# Tuning an antibody against osmotically-inducible protein Y

The starting design is an antibody Fv, with a heavy chain (HC) and a light chain (LC), set against osmotically-inducible protein Y from Xanthomonadaceae, possibly a single domain of it. All structures and outcomes here come from computational prediction, and real binding may differ.

Target sequence: MAANTESNQPVSDTWITTKVKADLLASSDVSGLDISVETANGIVSLSGDVDNRGQIERATAIARDIEGVQRVDTSQLKVGKNGNRSAGNN

Starting design: VH: EVKLLESGGGLVQPGGSQKLSCAASGFTFSGYRMSWVRQAPGKGLEWIGEISRSGIIINYTPSLKDKFIISRDNAKNTLYLQMSKVRSEDTALYYCARNIHGGGKYWGQGTTLTVSS VL: DIVMTQAAFSNPVTLGTSASISCRSSKSFTKGNGFQSLYWYLQKPGQSPQLLIYQLSNRASGVPDRFSSSGSGTDFTLRISRVEAEDVGVYYCAQLYLTTLTFGGGTKLEIK

Predicted structure:
């Protein structure tokens, strides 16, 4: 990142990755999951196992809400052996 | 020009509730993470917390988590701080700030909350 | 919980000379650890805080190059070369760890 911190300057991919990881850990809905985060050119890629689709949606929303994120790729997130955990509690 | 204007301070009785506002202009408010910081008279800065662009993530100083509620209304370009069960220790100048890489870059002038009987 | 410790007063400095302001963290900062960031702020008398340094060593826009920051582990230093009268105020360090920002107590810069 250059020395210029004005609002019109792009944030670094490293900052994006760090902040996504921090906010995921801060969210009780997803903090127990081992989600890997990588960022390239403002595109955040999430990978790992989750318990249900709602957690994919939550993790996506968290990542999308970080300054500089252009897109979130969740193709590497997999719903684990318990599938849609407790379908009645969606 | 980025402008942040806090309001809603004033005199409040102990045990009461108060809601502070921060009106934003000169930038696309919904694009930025915002924070609240307070400063008691003659004391240093104390970070209260931050709120993400859409408001889905709100992070607080742990010891303050149950006292404050940060929210935002992006349609009104306004950031809020709701306080409950205020005590004399909550007397302070309350600033809002627009974050850059986690740190507040642009700050308002602050609004003073005074808690007294 | 992280505690950031600063002395309340710097050693007084003569205009045009260098000053150093120290900050110690209870949580060790490791350069490869992405969860930590360090900041420096100046609050001039009667004014709102002003961001000087973010992410340990990056100067904020509009901050003169006579301000610099360094450090590792638990010890961090803001250096001000060629101190000017308008540099008077209280300097705060702050550490972001995960999602929580913690300010130090502030160090008042004094001019001889």
């Amino acid at each position: 990142m250059a020395a210029n911190t004005e609002s019109n300057q792009p944030v670094s991919d490293t900052w994006i990755t760090t902040k996504v990881k921090a906010d995921l850990l801060a969210s009780s809905d997803v903090s127990g999951l081992d989600i890997s985060v990588e960022t390239a050119n403002g595109i955040v890629s999430l990978s790992g196992d989750v318990d249900n689709r709602g957690q994919i949606e939550r993790a996506t929303a968290i990542a999308r809400d970080i300054e500089g994120v252009q897109r979130v790729d969740t193709s590497q997130l997999k719903v684990g052996k318990n599938g849609n955990r407790s379908a009645g509690n969606n | 020009e980025v402008k942040l204007l806090e309001s809603g301070g004033g005199l409040v009785q102990p045990g009461g509730s108060q809601k502070l506002s921060c009106a934003a202009s000169g930038f696309t408010f919904s694009g930025y993470r915002m924070s609240w910081v307070r400063q008691a008279p003659g004391k240093g800065l104390e970070w209260i917390g931050e709120i993400s662009r859409s408001g889905i993530i709100i992070n607080y100083t742990p010891s303050l988590k149950d006292k404050f509620i940060i929210s935002r209304d992006n349609a009104k370009n306004t950031l809020y701080l709701q306080m409950s069960k205020v005590r004399s220790e909550d007397t302070a100048l309350y600033y809002c700030a627009r974050n850059i890489h986690g740190g507040g870059k642009y700050w308002g002038q602050g609004t003073t909350l005074t808690v007294s009987s | 919980d992280i505690v950031m410790t600063q002395a309340a007063f710097s050693n007084p400095v003569t205009l045009g000379t260098s000053a150093s302001i120290s900050c110690r963290s209870s949580k060790s900062f490791t350069k490869g650890n992405g969860f930590q960031s360090l900041y420096w702020y100046l609050q001039k008398p009667g004014q709102s805080p002003q961001l000087l340094i973010y992410q340990l060593s990056n100067r904020a826009s509009g901050v003169p190059d006579r301000f610099s920051s360094s450090g590792s582990g638990t010890d961090f230093t803001l250096r001000i070369s060629r101190v000017e009268a308008e540099d008077v105020g209280v300097y705060y360090c702050a550490q972001l760890y995960l999602t929580t920002l913690t300010f130090g107590g502030g160090t008042k810069l004094e001019i001889k």

Numbering runs sequentially along each chain. Binder residues carry HC or LC, and residues without a prefix belong to the target.

The Fv sits across two helical stretches. On one, HC E50 and HC R33 form salt bridges with K19 and D23, respectively, while HC H101 rests against W15 and nearby V11, and LC F35 covers K21, A22 and L25. On the other, CDR-H2 gathers around D65. Each variant is compared with its parent, the best design so far.

## 1. LC N58->V / LC L98->G

LC N58, in CDR-L2, has no lasting contact, and LC L98, in CDR-L3, only grazes K19, A22 and L25. What happens when they become valine and glycine?

The variant is far less likely to bind, by the model, and is dropped. No reliable placement emerges. Glycine may loosen CDR-L3, or valine may disturb CDR-L2, but such faint contacts do not explain the loss.

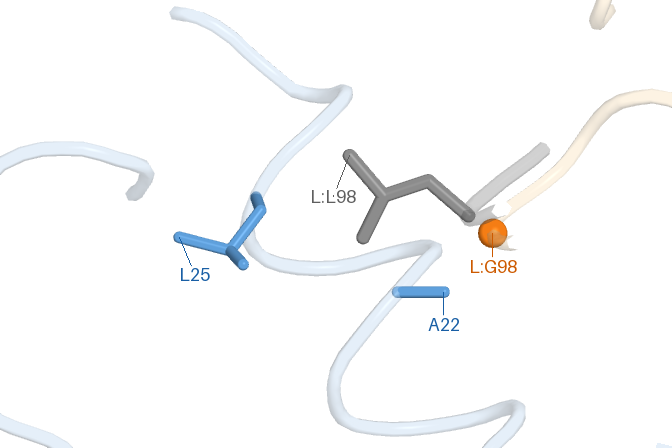
LC L98->G near target A22 and L25, with the old side chain in gray, the new one in orange and target residues in blue. In every panel, a dashed line is a polar contact in that particular model; the discussion ignores those that don't recur across predictions.

## 2. HC S54->K / HC R98->T

HC S54 hydrogen-bonds to D65 through both backbone and side chain, while HC R98, in CDR-H3, has no steady partner. How do lysine and threonine fare?

The pair ranks far lower and is discarded. The complex cannot be modelled with confidence. Although lysine complements aspartate in charge, it may be too long to replace serine's close hydrogen bond. The threonine could also contribute.

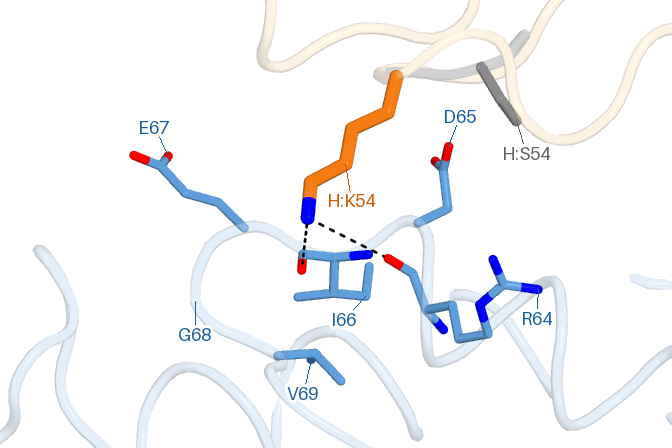
HC S54->K beside target residues R64 through V69.

## 3. HC I100->Y

HC I100, in CDR-H3, just brushes E6. What does a larger, aromatic side chain do here?

Predicted binding is greatly improved, and this variant becomes the parent. Tyrosine itself only skims Q9 and P10. Elsewhere, HC R53 gains packing on I66 and a hydrogen bond to the V69 backbone, and HC H101 bonds to the S12 backbone. The ring may therefore help by settling the whole Fv into a better position.

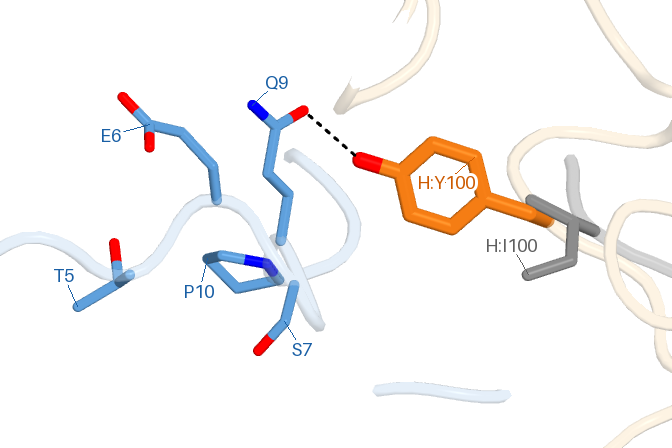
HC I100->Y with target T5, E6, S7, Q9 and P10.

## 4. HC N59->T

HC N59, in CDR-H2, hydrogen-bonds to D23. Can another small polar residue stand in?

The calculation disfavors threonine, so asparagine stays. The D23 contact disappears, as do the newly gained bonds to V69 and S12, though HC I56 now packs on I62. Threonine is probably too short to reach the carboxylate.

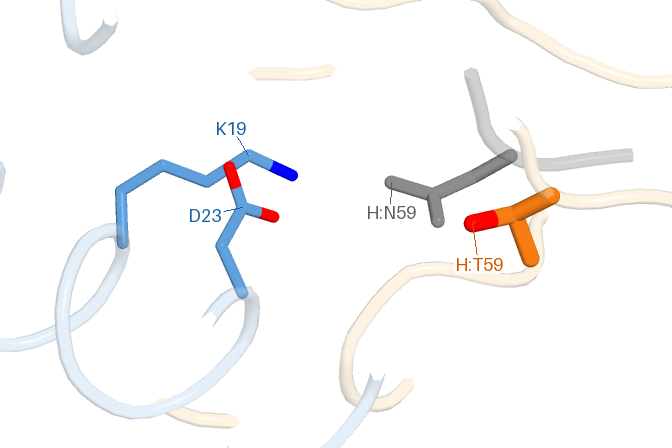
HC N59->T with target K19 and D23.

## 5. HC G31->H

HC G31, in CDR-H1, lies at the edge of contact with E67. What comes of giving it a side chain?

Predicted binding is essentially unchanged, and the parent stands. Histidine gets no firmer hold on E67, suggesting that this position has spare room but little to grip.

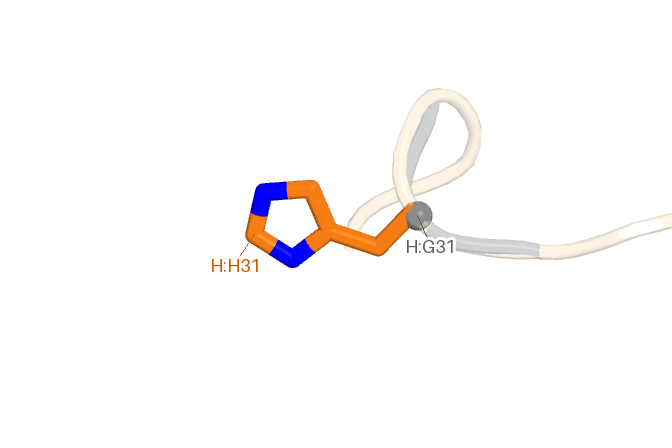
HC G31->H, with no target residue close enough to be drawn.

## 6. HC R53->Y

HC R53 hydrogen-bonds to the backbone of R64, I66 and V69 and packs along D65, I66 and E67. How does tyrosine compare?

It is predicted to bind far worse and is rejected. The model finds no dependable arrangement. Arginine can donate hydrogen bonds to several carbonyls where the helix turns into a loop, which a rigid ring with one hydroxyl probably cannot match.

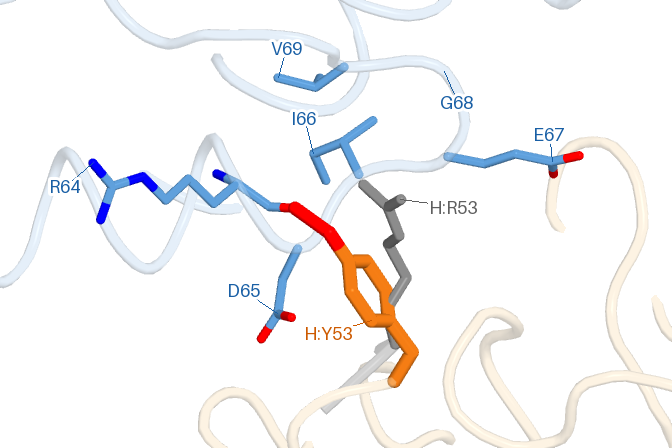
HC R53->Y beside target residues R64 through V69.

## 7. HC H101->E / LC N33->E

HC H101 lies against V11 and W15 and bonds to the S12 backbone. LC N33, in CDR-L1, has no regular contact. What follows when both become glutamate?

This variant ranks higher, and both substitutions carry forward. HC E101 keeps histidine's contacts and adds a bond to the S12 side chain, while HC Y100 gains one to the P10 backbone. LC E33 remains unengaged. A carboxylate plausibly suits the hydrogen-bond donors just before the W15 helix, although neither substitution is tested alone.

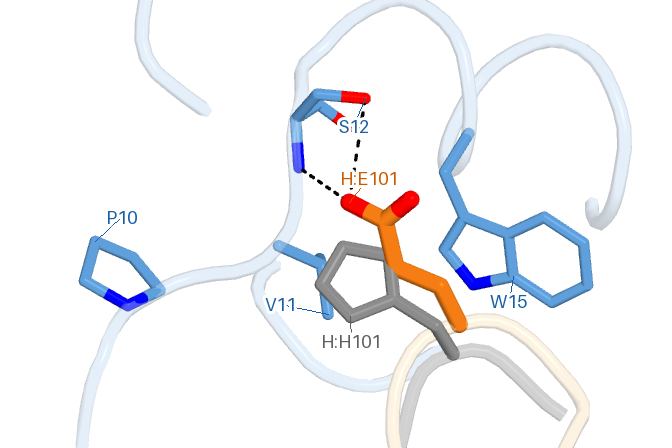
HC H101->E with target P10, V11, S12 and W15.

## 8. HC R33->W / HC I56->V

HC R33, in CDR-H1, pairs with D23 but also presses against the like-charged K19. HC I56 packs on A61 and D65. What is the effect of tryptophan and valine?

The calculation favors the pair, which becomes the new parent. HC W33 gives up the salt bridge, packs on K19, D65, I66 and E67, and bonds to the D65 backbone, as HC R53 now does too. HC V56 retains only A61. Bridging the helices without repelling K19 may explain the gain, though valine's share is unknown.

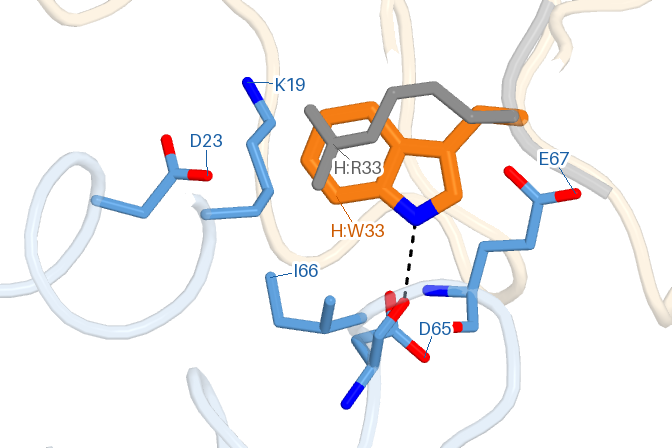
HC R33->W with target K19, D23, D65, I66 and E67.

## 9. HC W33->R / HC E101->Q

HC W33 spans K19 and D65 through E67, and HC E101 holds V11, S12 and W15. Where do arginine and a neutral amide leave the design?

Predicted binding is sharply reduced, so the parent is kept. HC R33 forms salt bridges with D23 and E67, but again crowds K19 and lacks tryptophan's hold on D65 and I66. HC Q101 loses the S12 backbone bond. Either change could be responsible, and the added salt bridges do not compensate.

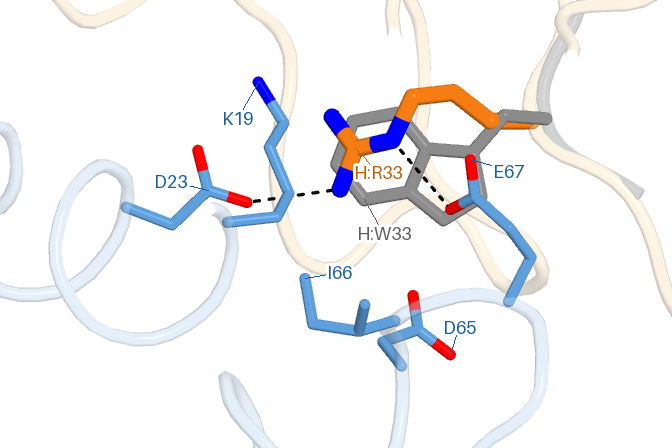
HC W33->R with target K19, D23, D65, I66 and E67.

## 10. LC Y39->D / LC S61->V

LC Y39, in CDR-L1, lightly touches W15, and LC S61, in CDR-L2, now has no stable contact. How are aspartate and valine received?

The variant is less likely to bind, by the model, and is set aside. LC D39 loses W15, and LC V61 merely grazes Q9. Putting a charge in place of a ring near W15 may be costly, but these slight contacts leave the cause uncertain.

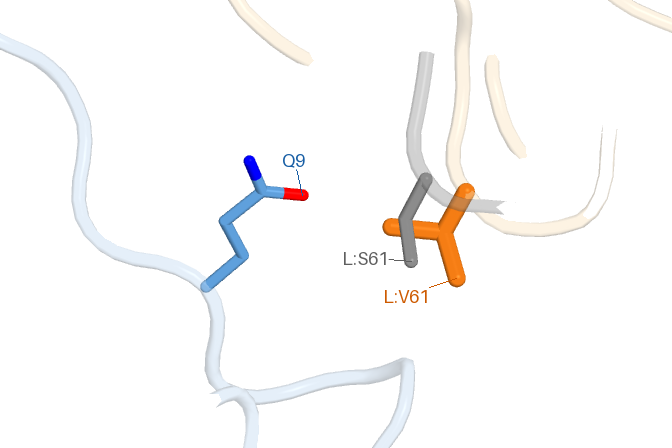
LC S61->V near target Q9.

## 11. HC G55->S / LC F35->W

HC G55 brushes D65, and LC F35 lies over K21, A22 and L25. What does enlarging both do?

The variant ranks about level with the parent, which stays. Each new residue keeps its predecessor's partners, and added contacts from HC R53 to E67 and HC V56 to D65 bring no evident benefit. The larger ring apparently finds nothing more to cover.

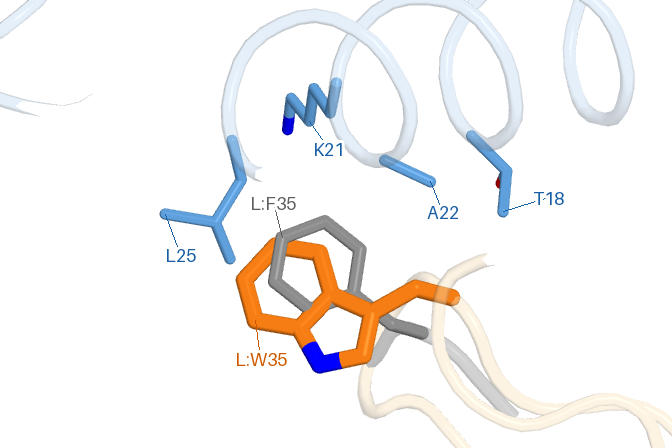
LC F35->W with target T18, K21, A22 and L25.

## 12. HC N99->P / LC L98->S

HC N99, in CDR-H3, skirts E67, while LC L98 now packs on L25. How does the design respond to proline and serine?

Predicted binding holds steady, and neither is adopted. HC P99 stays marginal, LC S98 only brushes A22, and LC F35 also loses L25, while HC Y32 and HC R53 gain packing on E67. Leucine thus seems dispensable, so its absence alone is unlikely to explain variant 1.

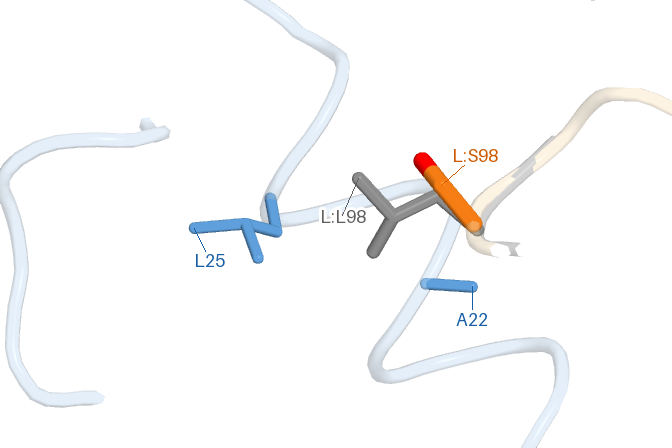
LC L98->S near target A22 and L25.

## 13. HC S52->E / HC E101->L

HC S52 packs against and hydrogen-bonds to D65, and HC E101 bonds to S12 beside V11 and W15. What do glutamate and leucine make of these sites?

The calculation strongly disfavors them, and they are dropped. No trustworthy complex results. HC E52 would probably repel D65, and leucine's side chain cannot hydrogen-bond to S12. Either could account for the outcome.

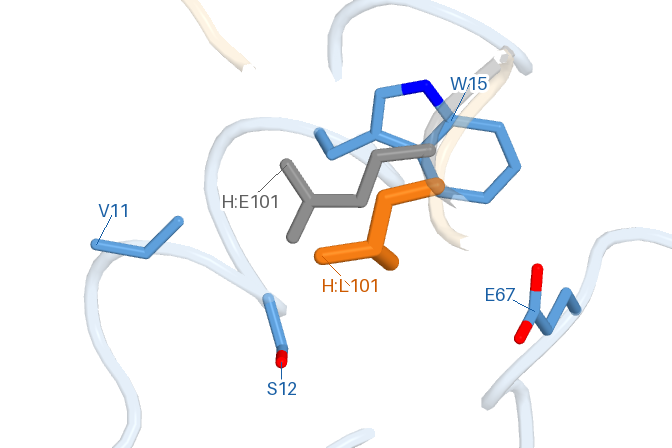
HC E101->L with target V11, S12, W15 and E67.

## 14. HC I57->V / LC F35->L

HC I57 packs on D23 and I62, and LC F35 on K21, A22 and L25. What if both shrink?

The variant is predicted to bind about as well, and the parent remains. HC V57 keeps I62, LC L35 keeps K21 and A22, and neighboring CDR-H2 residues add contacts with D65. Both positions seem to accept hydrophobic side chains of differing size.

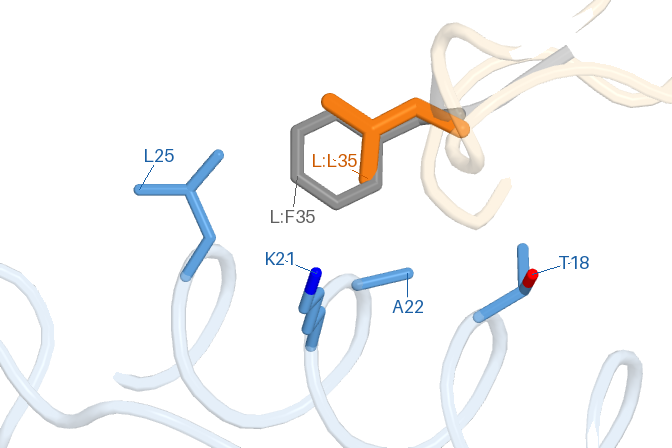
LC F35->L with target T18, K21, A22 and L25.

## 15. HC Y32->F / HC V56->Q

HC Y32, in CDR-H1, has no persistent contact, and HC V56 rests on A61. How do phenylalanine and glutamine compare?

The ranking barely moves, so the parent is retained. HC F32 packs on E67, while HC Q56 leaves A61 and only skims D65, and HC R53 loses a bond to the D65 backbone. These changes may be minor or may offset each other.

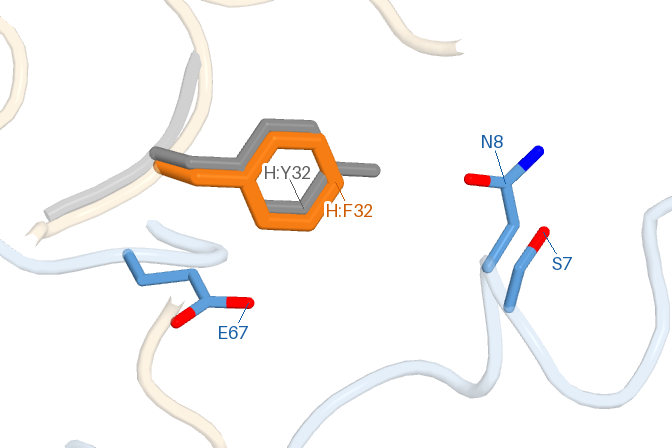
HC Y32->F with target S7, N8 and E67.

## 16. HC R98->L

HC R98 makes only glancing contact with S7. What does an uncharged leucine do?

Predicted binding is effectively unchanged, and arginine stays. Leucine makes no lasting contact, so the charge appears unnecessary. This points toward HC S54->K as the problem in variant 2, although threonine is never tested alone.

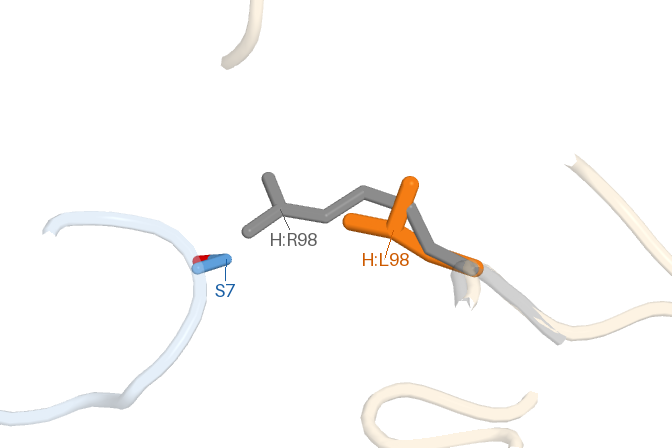
HC R98->L near target S7.

## What this target wants

The best design is variant 8, which carries HC R33->W / HC I56->V / HC I100->Y / HC H101->E / LC N33->E. It ranks far higher than the start, with a confidently predicted interface.

Final design: VH: EVKLLESGGGLVQPGGSQKLSCAASGFTFSGYWMSWVRQAPGKGLEWIGEISRSGVIINYTPSLKDKFIISRDNAKNTLYLQMSKVRSEDTALYYCARNYEGGGKYWGQGTTLTVSS VL: DIVMTQAAFSNPVTLGTSASISCRSSKSFTKGEGFQSLYWYLQKPGQSPQLLIYQLSNRASGVPDRFSSSGSGTDFTLRISRVEAEDVGVYYCAQLYLTTLTFGGGTKLEIK

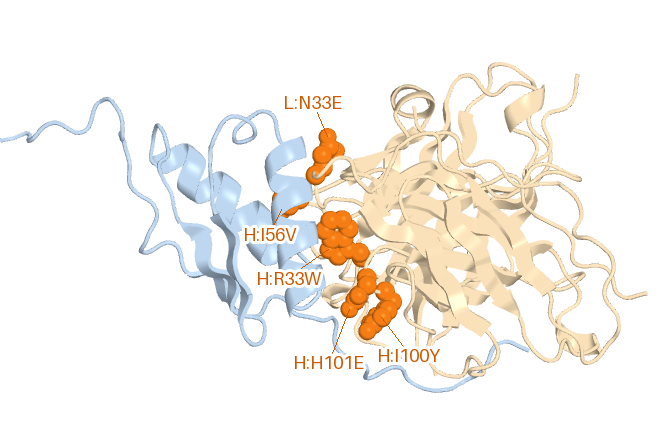
The whole final complex, with the target in pale blue, the binder in pale orange and side chains that differ from the start as orange spheres.

The predictions favor a close hydrogen-bond network around D65 and the following loop, with small serines at HC 52 and HC 54 and arginine at HC 53. Between the helices, they favor tryptophan at HC 33, with HC E50 pairing with K19 and HC N59 reaching D23. Along Q9 through W15, they favor tyrosine at HC 100 and glutamate at HC 101, which both packs and accepts hydrogen bonds. Of these preferences, only those at HC 53, HC 59 and HC 100 rest on single substitutions.

The edges are more forgiving, with varied hydrophobic residues fitting at LC 35 and HC 57, and little predicted effect from histidine at HC 31 or leucine at HC 98. The predictions argue against replacing the hydrogen-bonding side chains at HC 53 and HC 59. More tentatively, they discourage long or acidic replacements for the serines at D65, a positive charge against K19, and loss of the bonds to S12.